Client: What is the target, and where does the binder sit?

Consultant: It is an AraC effector-binding domain-containing protein from Halalkalibacterium halodurans. The site combines helices and strands, bearing hydrophobic and aromatic side chains, with largely polar loops.

Client: Here is the target sequence: MNTNELLPFTIVEQNERKMIGFKLEGPYARMNEIGMLWETFNQRVSEIDHLVQDDLSFGIVQDRERDFTYYAAVEVSSFTKVPEGMATIILPTCRYAVFTHKGPQNKFSETVVAALKSLKESGYEKDSDNYWLEGYDDHRFSPELDNSECDIYFPLKAN

And the starting 65-residue minibinder: NDLDLLTQLFVMLSPLGYYMYIYSRGKGEEIREAIEEAFKTAVEMLEDGASAEEIIEFLKEFLEQ

Consultant: Every structure here is a prediction, and every effect on binding is a computed judgment of that modelled interface, with nothing measured. Each mutant is built on and compared with the baseline, the best design so far. Swaps are always in the binder, and the partners they touch are in the target.

Client: Take Gly17Asn, in the first helix, where glycine only grazes target Asn32.

Consultant: It ranks better and becomes the baseline. Asparagine lies against target Met31 and Asn32 and hydrogen-bonds to their backbone, probably supplying a grip that glycine, with no side chain, cannot.

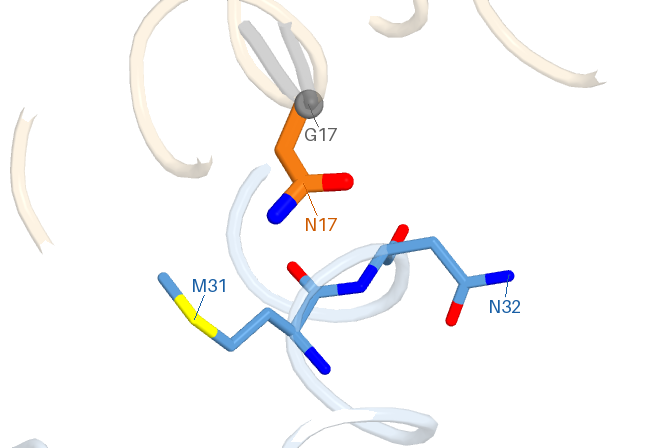
Gly17Asn beside target Met31 and Asn32, with the old side chain gray, the new orange and target residues blue. In every panel, a dashed line is a polar contact in that particular model; the discussion ignores those that don't recur across predictions.

Client: What about Tyr21Trp, Phe39His, Val43Ile and Leu46Glu? Tyr21 touches target Gly35 and Glu39; the others, on the second helix, cover Tyr28, Ala29, Met31 and Asn32.

Consultant: The calculation strongly disfavors this mutant, and no reliable pose emerges. Histidine and glutamate may be too polar for that largely hydrophobic patch, though no swap is isolated.

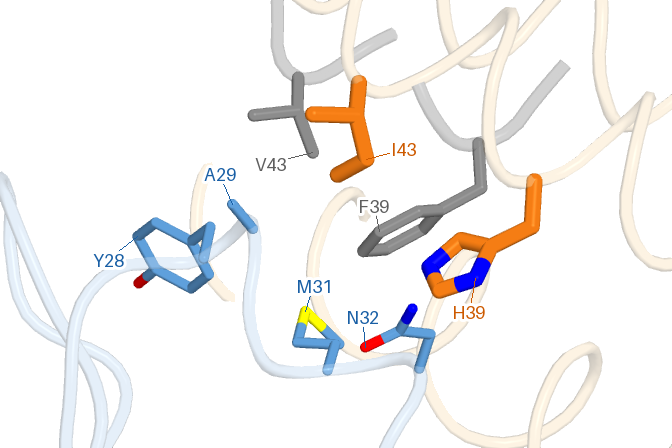
Phe39His and Val43Ile near target Tyr28, Ala29, Met31 and Asn32.

Client: And Thr7His, Gln8Phe, Phe10Tyr and Val43Phe? Thr7 hydrogen-bonds to target Asp63 and Lys126, Gln8 meets Val113, Val43 meets Ala29, and Phe10 nestles among Met31, Val61, Phe68, Tyr70 and Trp132.

Consultant: It is predicted to bind far worse, with no dependable placement. All these side chains grow, so crowding is plausible.

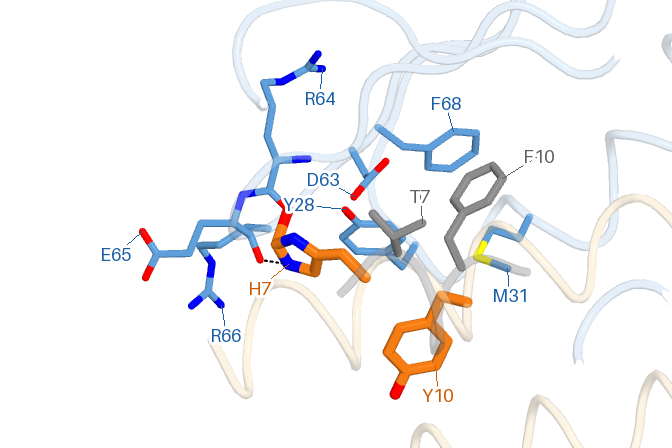
Phe10Tyr and Thr7His near target Met31, Asp63 and Phe68.

Client: Consider Met12Leu, Leu13Val, Tyr19Leu and Tyr21Leu. In order, the originals brush target Ser109, touch Met31, hydrogen-bond to Asn106, and lean on Gly35 and Glu39.

Consultant: It ranks far worse. The binder's position becomes uncertain, leaving no contacts to identify the cause.

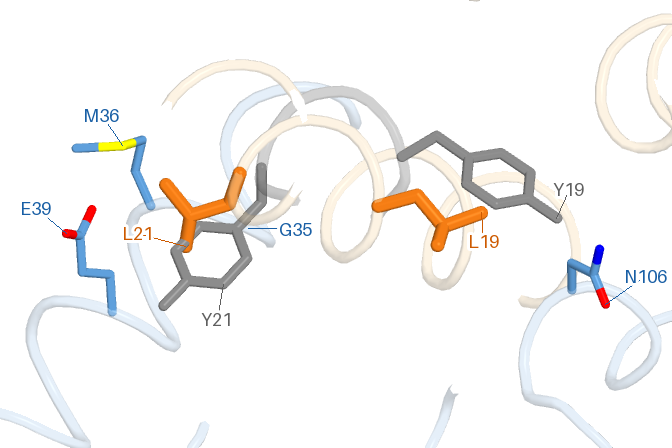
Tyr21Leu and Tyr19Leu near target Gly35, Glu39 and Asn106.

Client: How does Pro15Asp fare? This first-helix proline has no consistent partner.

Consultant: The ranking is essentially unchanged, so the baseline stays. Aspartate hydrogen-bonds to target Ser109, including its backbone, but Phe10 loses Tyr70 and Asn17 its bond to Met31, perhaps cancelling the gain.

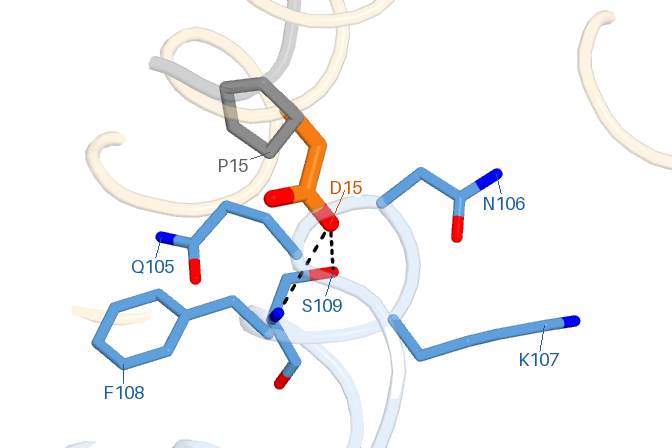
Pro15Asp beside target Asn106, Phe108 and Ser109.

Client: Suppose we combine Val11Arg, Tyr21Leu and Val43Asp. Val11 sits against target Phe108, Ser109, Val112 and Trp132, Tyr21 against Gly35 and Glu39, and Val43 against Ala29.

Consultant: That is expected to reduce affinity sharply, and the model finds no convincing pose. Burying charges against nonpolar surfaces costs them their hydration, a likely contributor.

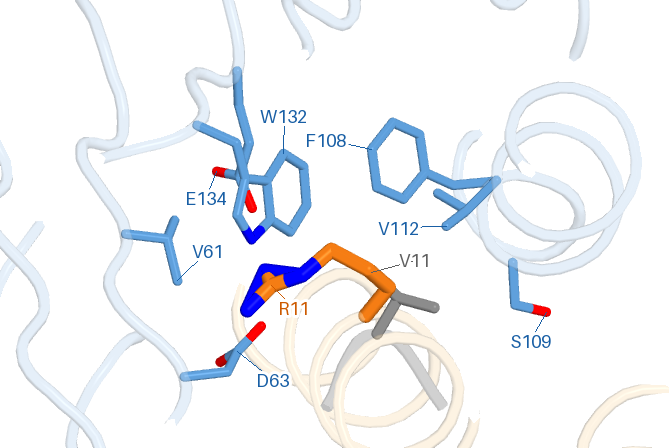
Val11Arg near target Phe108, Val112 and Trp132.

Client: What of Leu3Tyr, Thr7Asp and Arg25His? Leu3 touches target Ser128, Thr7 bonds to Asp63 and Lys126, and Arg25 forms a salt bridge with Glu39.

Consultant: They are predicted to destabilize the complex greatly, leaving its arrangement unresolved. Asp7 might repel target Asp63, and a mostly neutral histidine would replace arginine's charge poorly.

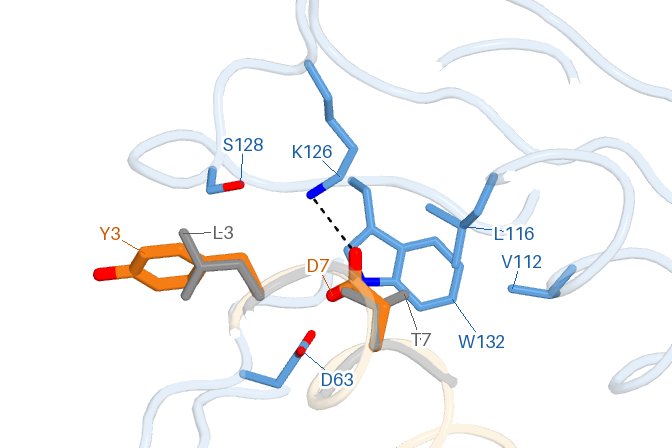
Thr7Asp and Leu3Tyr near target Asp63, Lys126 and Ser128.

Client: Then Leu13Tyr, Tyr18Gln and Tyr19Phe? Leu13 contacts target Met31, Tyr18 rests on Gln105 and Pro143, and Tyr19 bonds to Asn106.

Consultant: This mutant ranks far worse, without a trustworthy pose. Extra bulk at 13, the lost ring at 18 or the lost hydroxyl at 19 could each contribute.

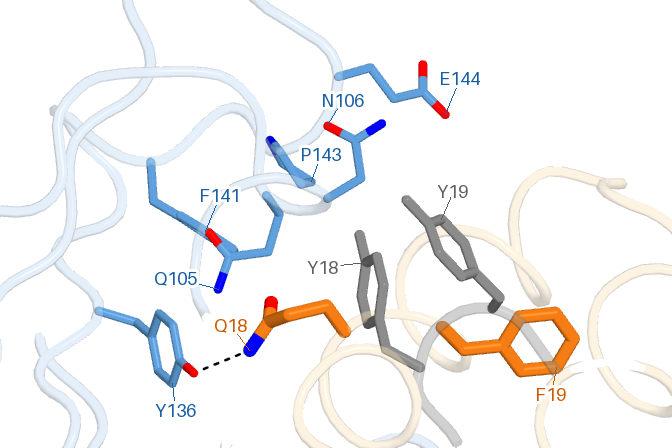
Tyr18Gln and Tyr19Phe near target Gln105, Asn106 and Pro143.

Client: How about Leu3Gly, Gln8Ile and Pro15Asp? Leu3 meets target Ser128, Gln8 meets Val113, and Pro15 has no regular contact.

Consultant: The calculation favors them, and all enter the baseline. Gly3 makes only glancing contacts, Ile8 reaches target Leu116 as well as Val113, and Asp15 bonds to Ser109. Since Pro15Asp alone was neutral, its companions seem to matter, perhaps through isoleucine's hydrophobic packing.

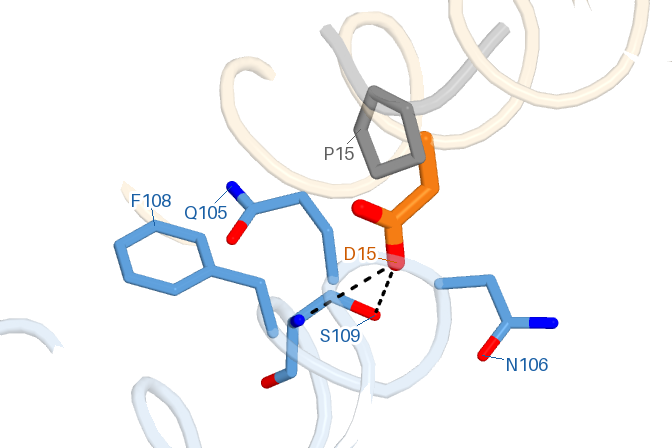
Pro15Asp near target Gln105, Asn106, Phe108 and Ser109.

Client: Now Leu6Arg, Ser14Gly, Tyr18Phe and Leu46Ile. Leu6 lies on target Arg64 and Glu65, Ser14 skims Met31, Tyr18 covers Gln105 and Asn106, and Leu46 touches Tyr28 and bonds to Arg66 through its backbone.

Consultant: Predicted binding hardly moves, and the baseline stands. Arg6 adds target Asp63 and Phe18 adds Pro143, while Gly14 and Ile46 keep the old contacts. Largely preserved packing may explain the tie.

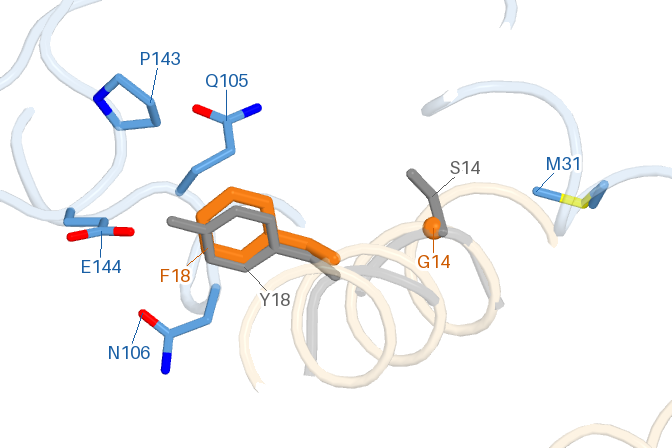
Tyr18Phe and Ser14Gly near target Met31, Gln105 and Pro143.

Client: What happens with Tyr18His, Tyr21Glu, Ile22Glu and Leu46Ile? Tyr18 and Leu46 sit as before, Tyr21 now just brushes target Glu39, and Ile22 has no lasting partner.

Consultant: This is expected to enhance affinity, and all are carried forward. His18 and Ile46 retain their partners, Glu21 has no steady one, and Glu22 hydrogen-bonds to target Asn106. Binder Glu47 also gains a backbone bond to Arg66. The added polar contacts may help, though the credit cannot be divided.

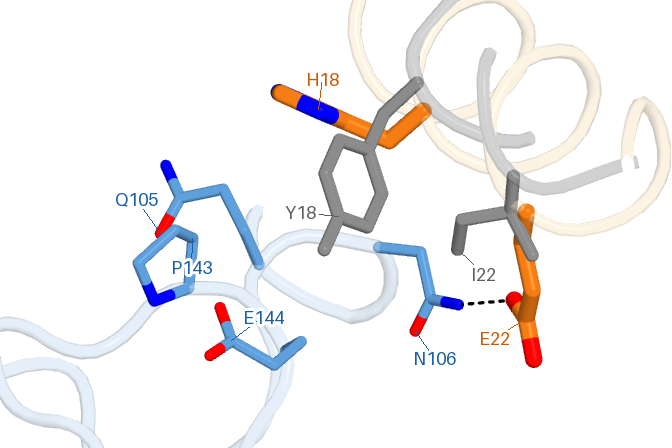
Tyr18His and Ile22Glu near target Gln105 and Asn106.

Client: And Asn1His, Asn17Leu, Ile46Lys and Glu47Val? Asn1 is free of the target, Asn17 touches Asn32, Ile46 touches Tyr28, and the backbones of Ile46 and Glu47 bond to Arg66.

Consultant: It ranks worse. His1 stays free, Leu17 meets target Met31 and Asn32, and Lys46 keeps Tyr28 but bonds to Glu65's backbone. Both bonds to Arg66 disappear, which plausibly loosens the second helix.

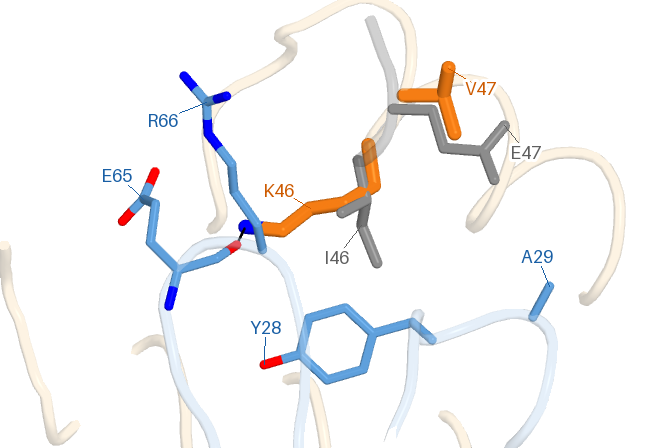
Ile46Lys and Glu47Val near target Tyr28, Glu65 and Arg66.

Client: Take Val11Ala, Met12Ala, Asn17Leu and Tyr19Leu. Val11 contacts target Phe108, Ser109, Val112 and Trp132, Met12 grazes Ser109, Asn17 touches Asn32, and Tyr19 touches Asn106 and bonds to Lys107.

Consultant: The calculation has no real preference, so nothing is adopted. Ala11 loses target Trp132 and Leu19 the Lys107 bond, while Ala12 still grazes Ser109. Leu17 adds Met31 and binder Thr7 reaches Phe154, possibly balancing the losses.

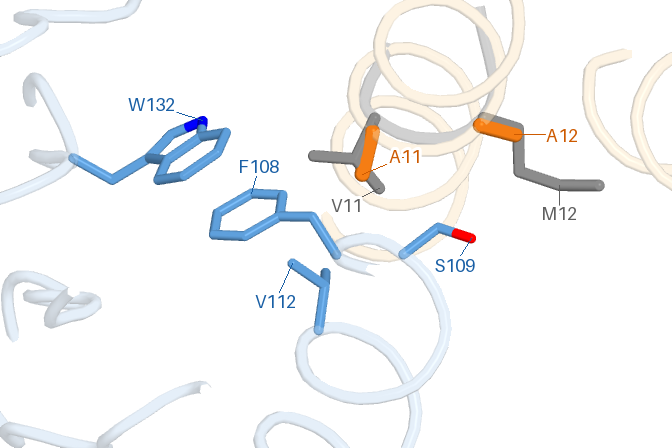
Val11Ala and Met12Ala near target Phe108, Ser109, Val112 and Trp132.

Client: What about Asp4Ala, Leu6Met, Phe10Leu and Asp15Arg? Asp4 forms a salt bridge with target Lys120, Leu6 meets Arg64 and Glu65, Phe10 fills its pocket, and Asp15 bonds to Ser109.

Consultant: This mutant is predicted to bind much worse. Ala4 forfeits the bridge, Met6 trades target Arg64 for Tyr28, and Leu10 loses Phe68 and Tyr70. Arg15 pairs with Glu110 but drops the Ser109 bonds and approaches the like-charged Lys107. Several losses probably add up.

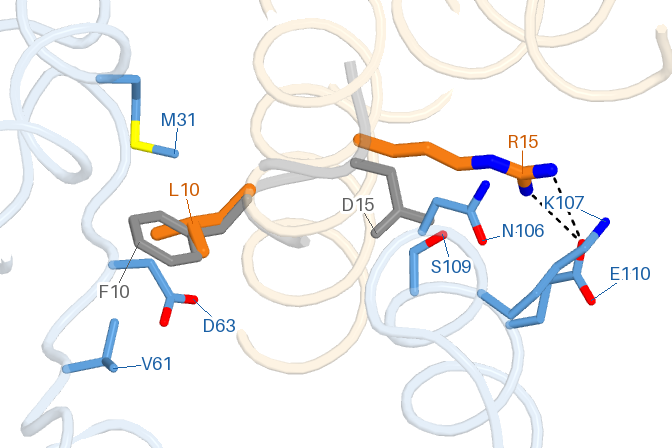
Phe10Leu and Asp15Arg near target Met31, Val61, Lys107 and Glu110.

Client: And Val11Ala, Tyr19Leu and Lys27Gly? Val11 and Tyr19 have the partners just described, and Lys27, in a binder loop, has no steady one.

Consultant: They are predicted to stabilize the complex and join the baseline. Ala11 again loses target Trp132, Leu19 keeps Asn106, and Gly27 stays free. Thr7 gains Phe154, Met12 gains Ser109 and Asp15 gains Lys107, suggesting closer seating. The earlier tie shared the first two swaps, so the difference may lie in Gly27 or in keeping Met12 and Asn17.

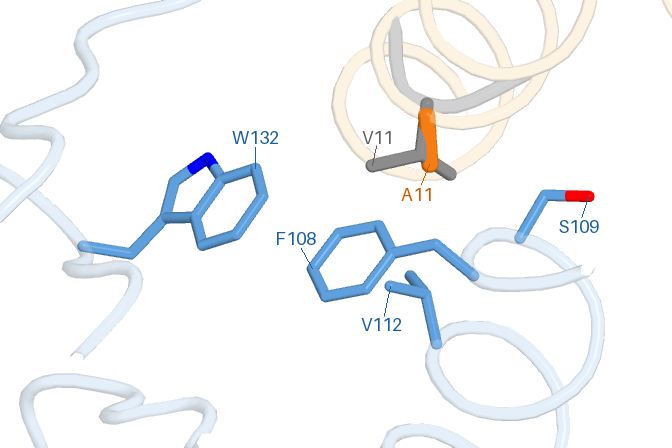
Val11Ala beside target Phe108, Ser109, Val112 and Trp132.

Client: How do Gly3Ala, Asn17Pro and His18Tyr fare? Gly3 skims target Asp63, Lys126 and Ser128, Asn17 touches Asn32 and bonds to Met31's backbone, and His18 covers Gln105 and Asn106.

Consultant: They rank about level with the baseline, which stays. Ala3 remains marginal, Pro17 loses steady contact and Tyr18 adds target Pro143. Asparagine's bond thus appears dispensable in this combination.

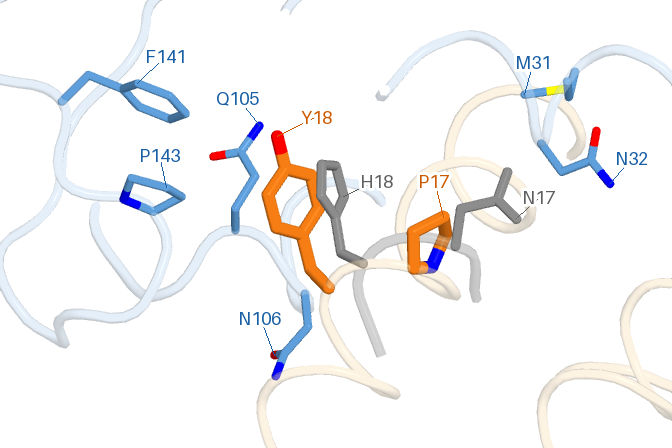
His18Tyr and Asn17Pro near target Met31, Asn32, Gln105 and Pro143.

Client: Consider Leu6Arg, Met12Leu and Gly26Asp. Leu6 touches target Arg64 and Glu65, Met12 touches Ser109, and Gly26 has no regular partner.

Consultant: Expected affinity is much the same, and none is kept. Arg6 adds target Asp63 without a salt bridge, Leu12 keeps Ser109 and Asp26 stays free, so the interface seems little altered.

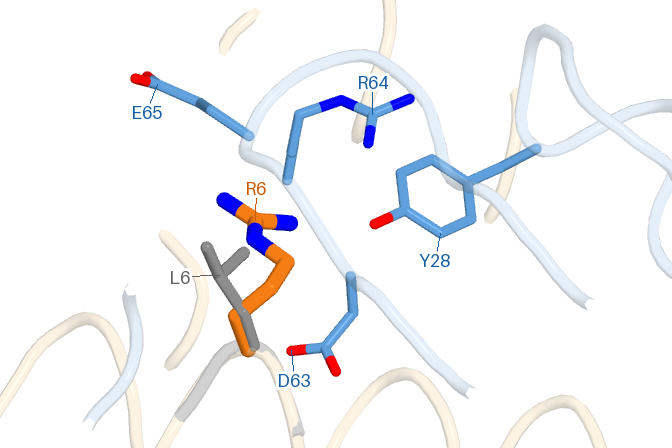
Leu6Arg near target Tyr28, Asp63, Arg64 and Glu65.

Client: And Met12Leu alone, where methionine rests on target Ser109?

Consultant: The ranking holds steady, and methionine stays. Leucine makes the same contact, suggesting either nonpolar side chain serves.

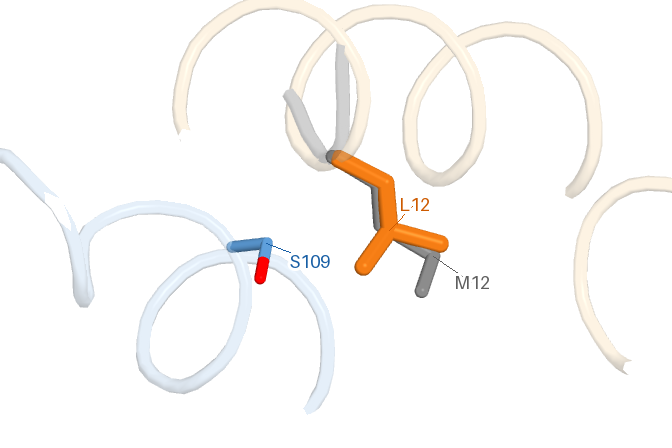
Met12Leu beside target Ser109.

Client: Which design is best overall?

Consultant: The one carrying Leu3Gly, Gln8Ile, Val11Ala, Pro15Asp, Gly17Asn, Tyr18His, Tyr19Leu, Tyr21Glu, Ile22Glu, Lys27Gly and Leu46Ile. It ranks far better than the start, with a confidently predicted interface.

Its sequence is: NDGDLLTILFAMLSDLNHLMEEYSRGGGEEIREAIEEAFKTAVEMIEDGASAEEIIEFLKEFLEQ

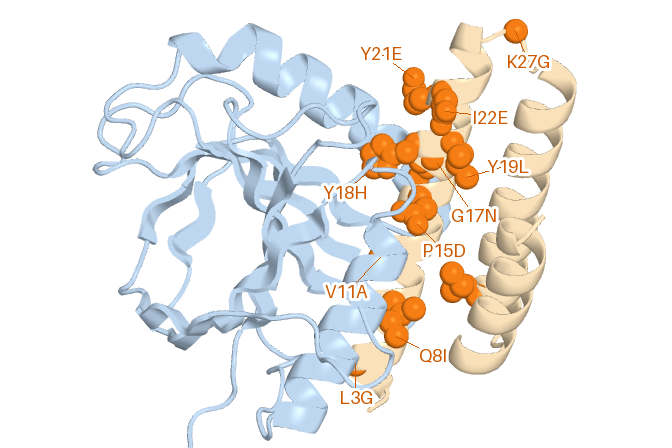
The final complex, with the target pale blue, the binder pale orange and side chains differing from the start as orange spheres.

Client: So what does this target want from a binder?

Consultant: The predictions favor a first helix with a nonpolar face: Phe10 among target Met31, Phe68, Tyr70 and Trp132, Ile8 on Val113 and Leu116, a small residue at 11 against Phe108 and Val112, and Leu13 on Met31. Polar partners flank it: Asp4 for target Lys120, Thr7 for Asp63 and Lys126, Asp15 for Ser109, and Glu22 for Asn106. Asn17 helps relative to glycine but appears replaceable, and position 18 accepts several rings.

On the second helix, they favor hydrophobic residues at 39, 43 and 46 over target Tyr28, Ala29 and Met31, with backbone bonds to Arg66 preserved. They disfavor mutants that put bulk or charge at 7 and 11, replace Phe10, make 15 positive, or add charge at 43 or 46. Those warnings all come from combined swaps, so each is an inference.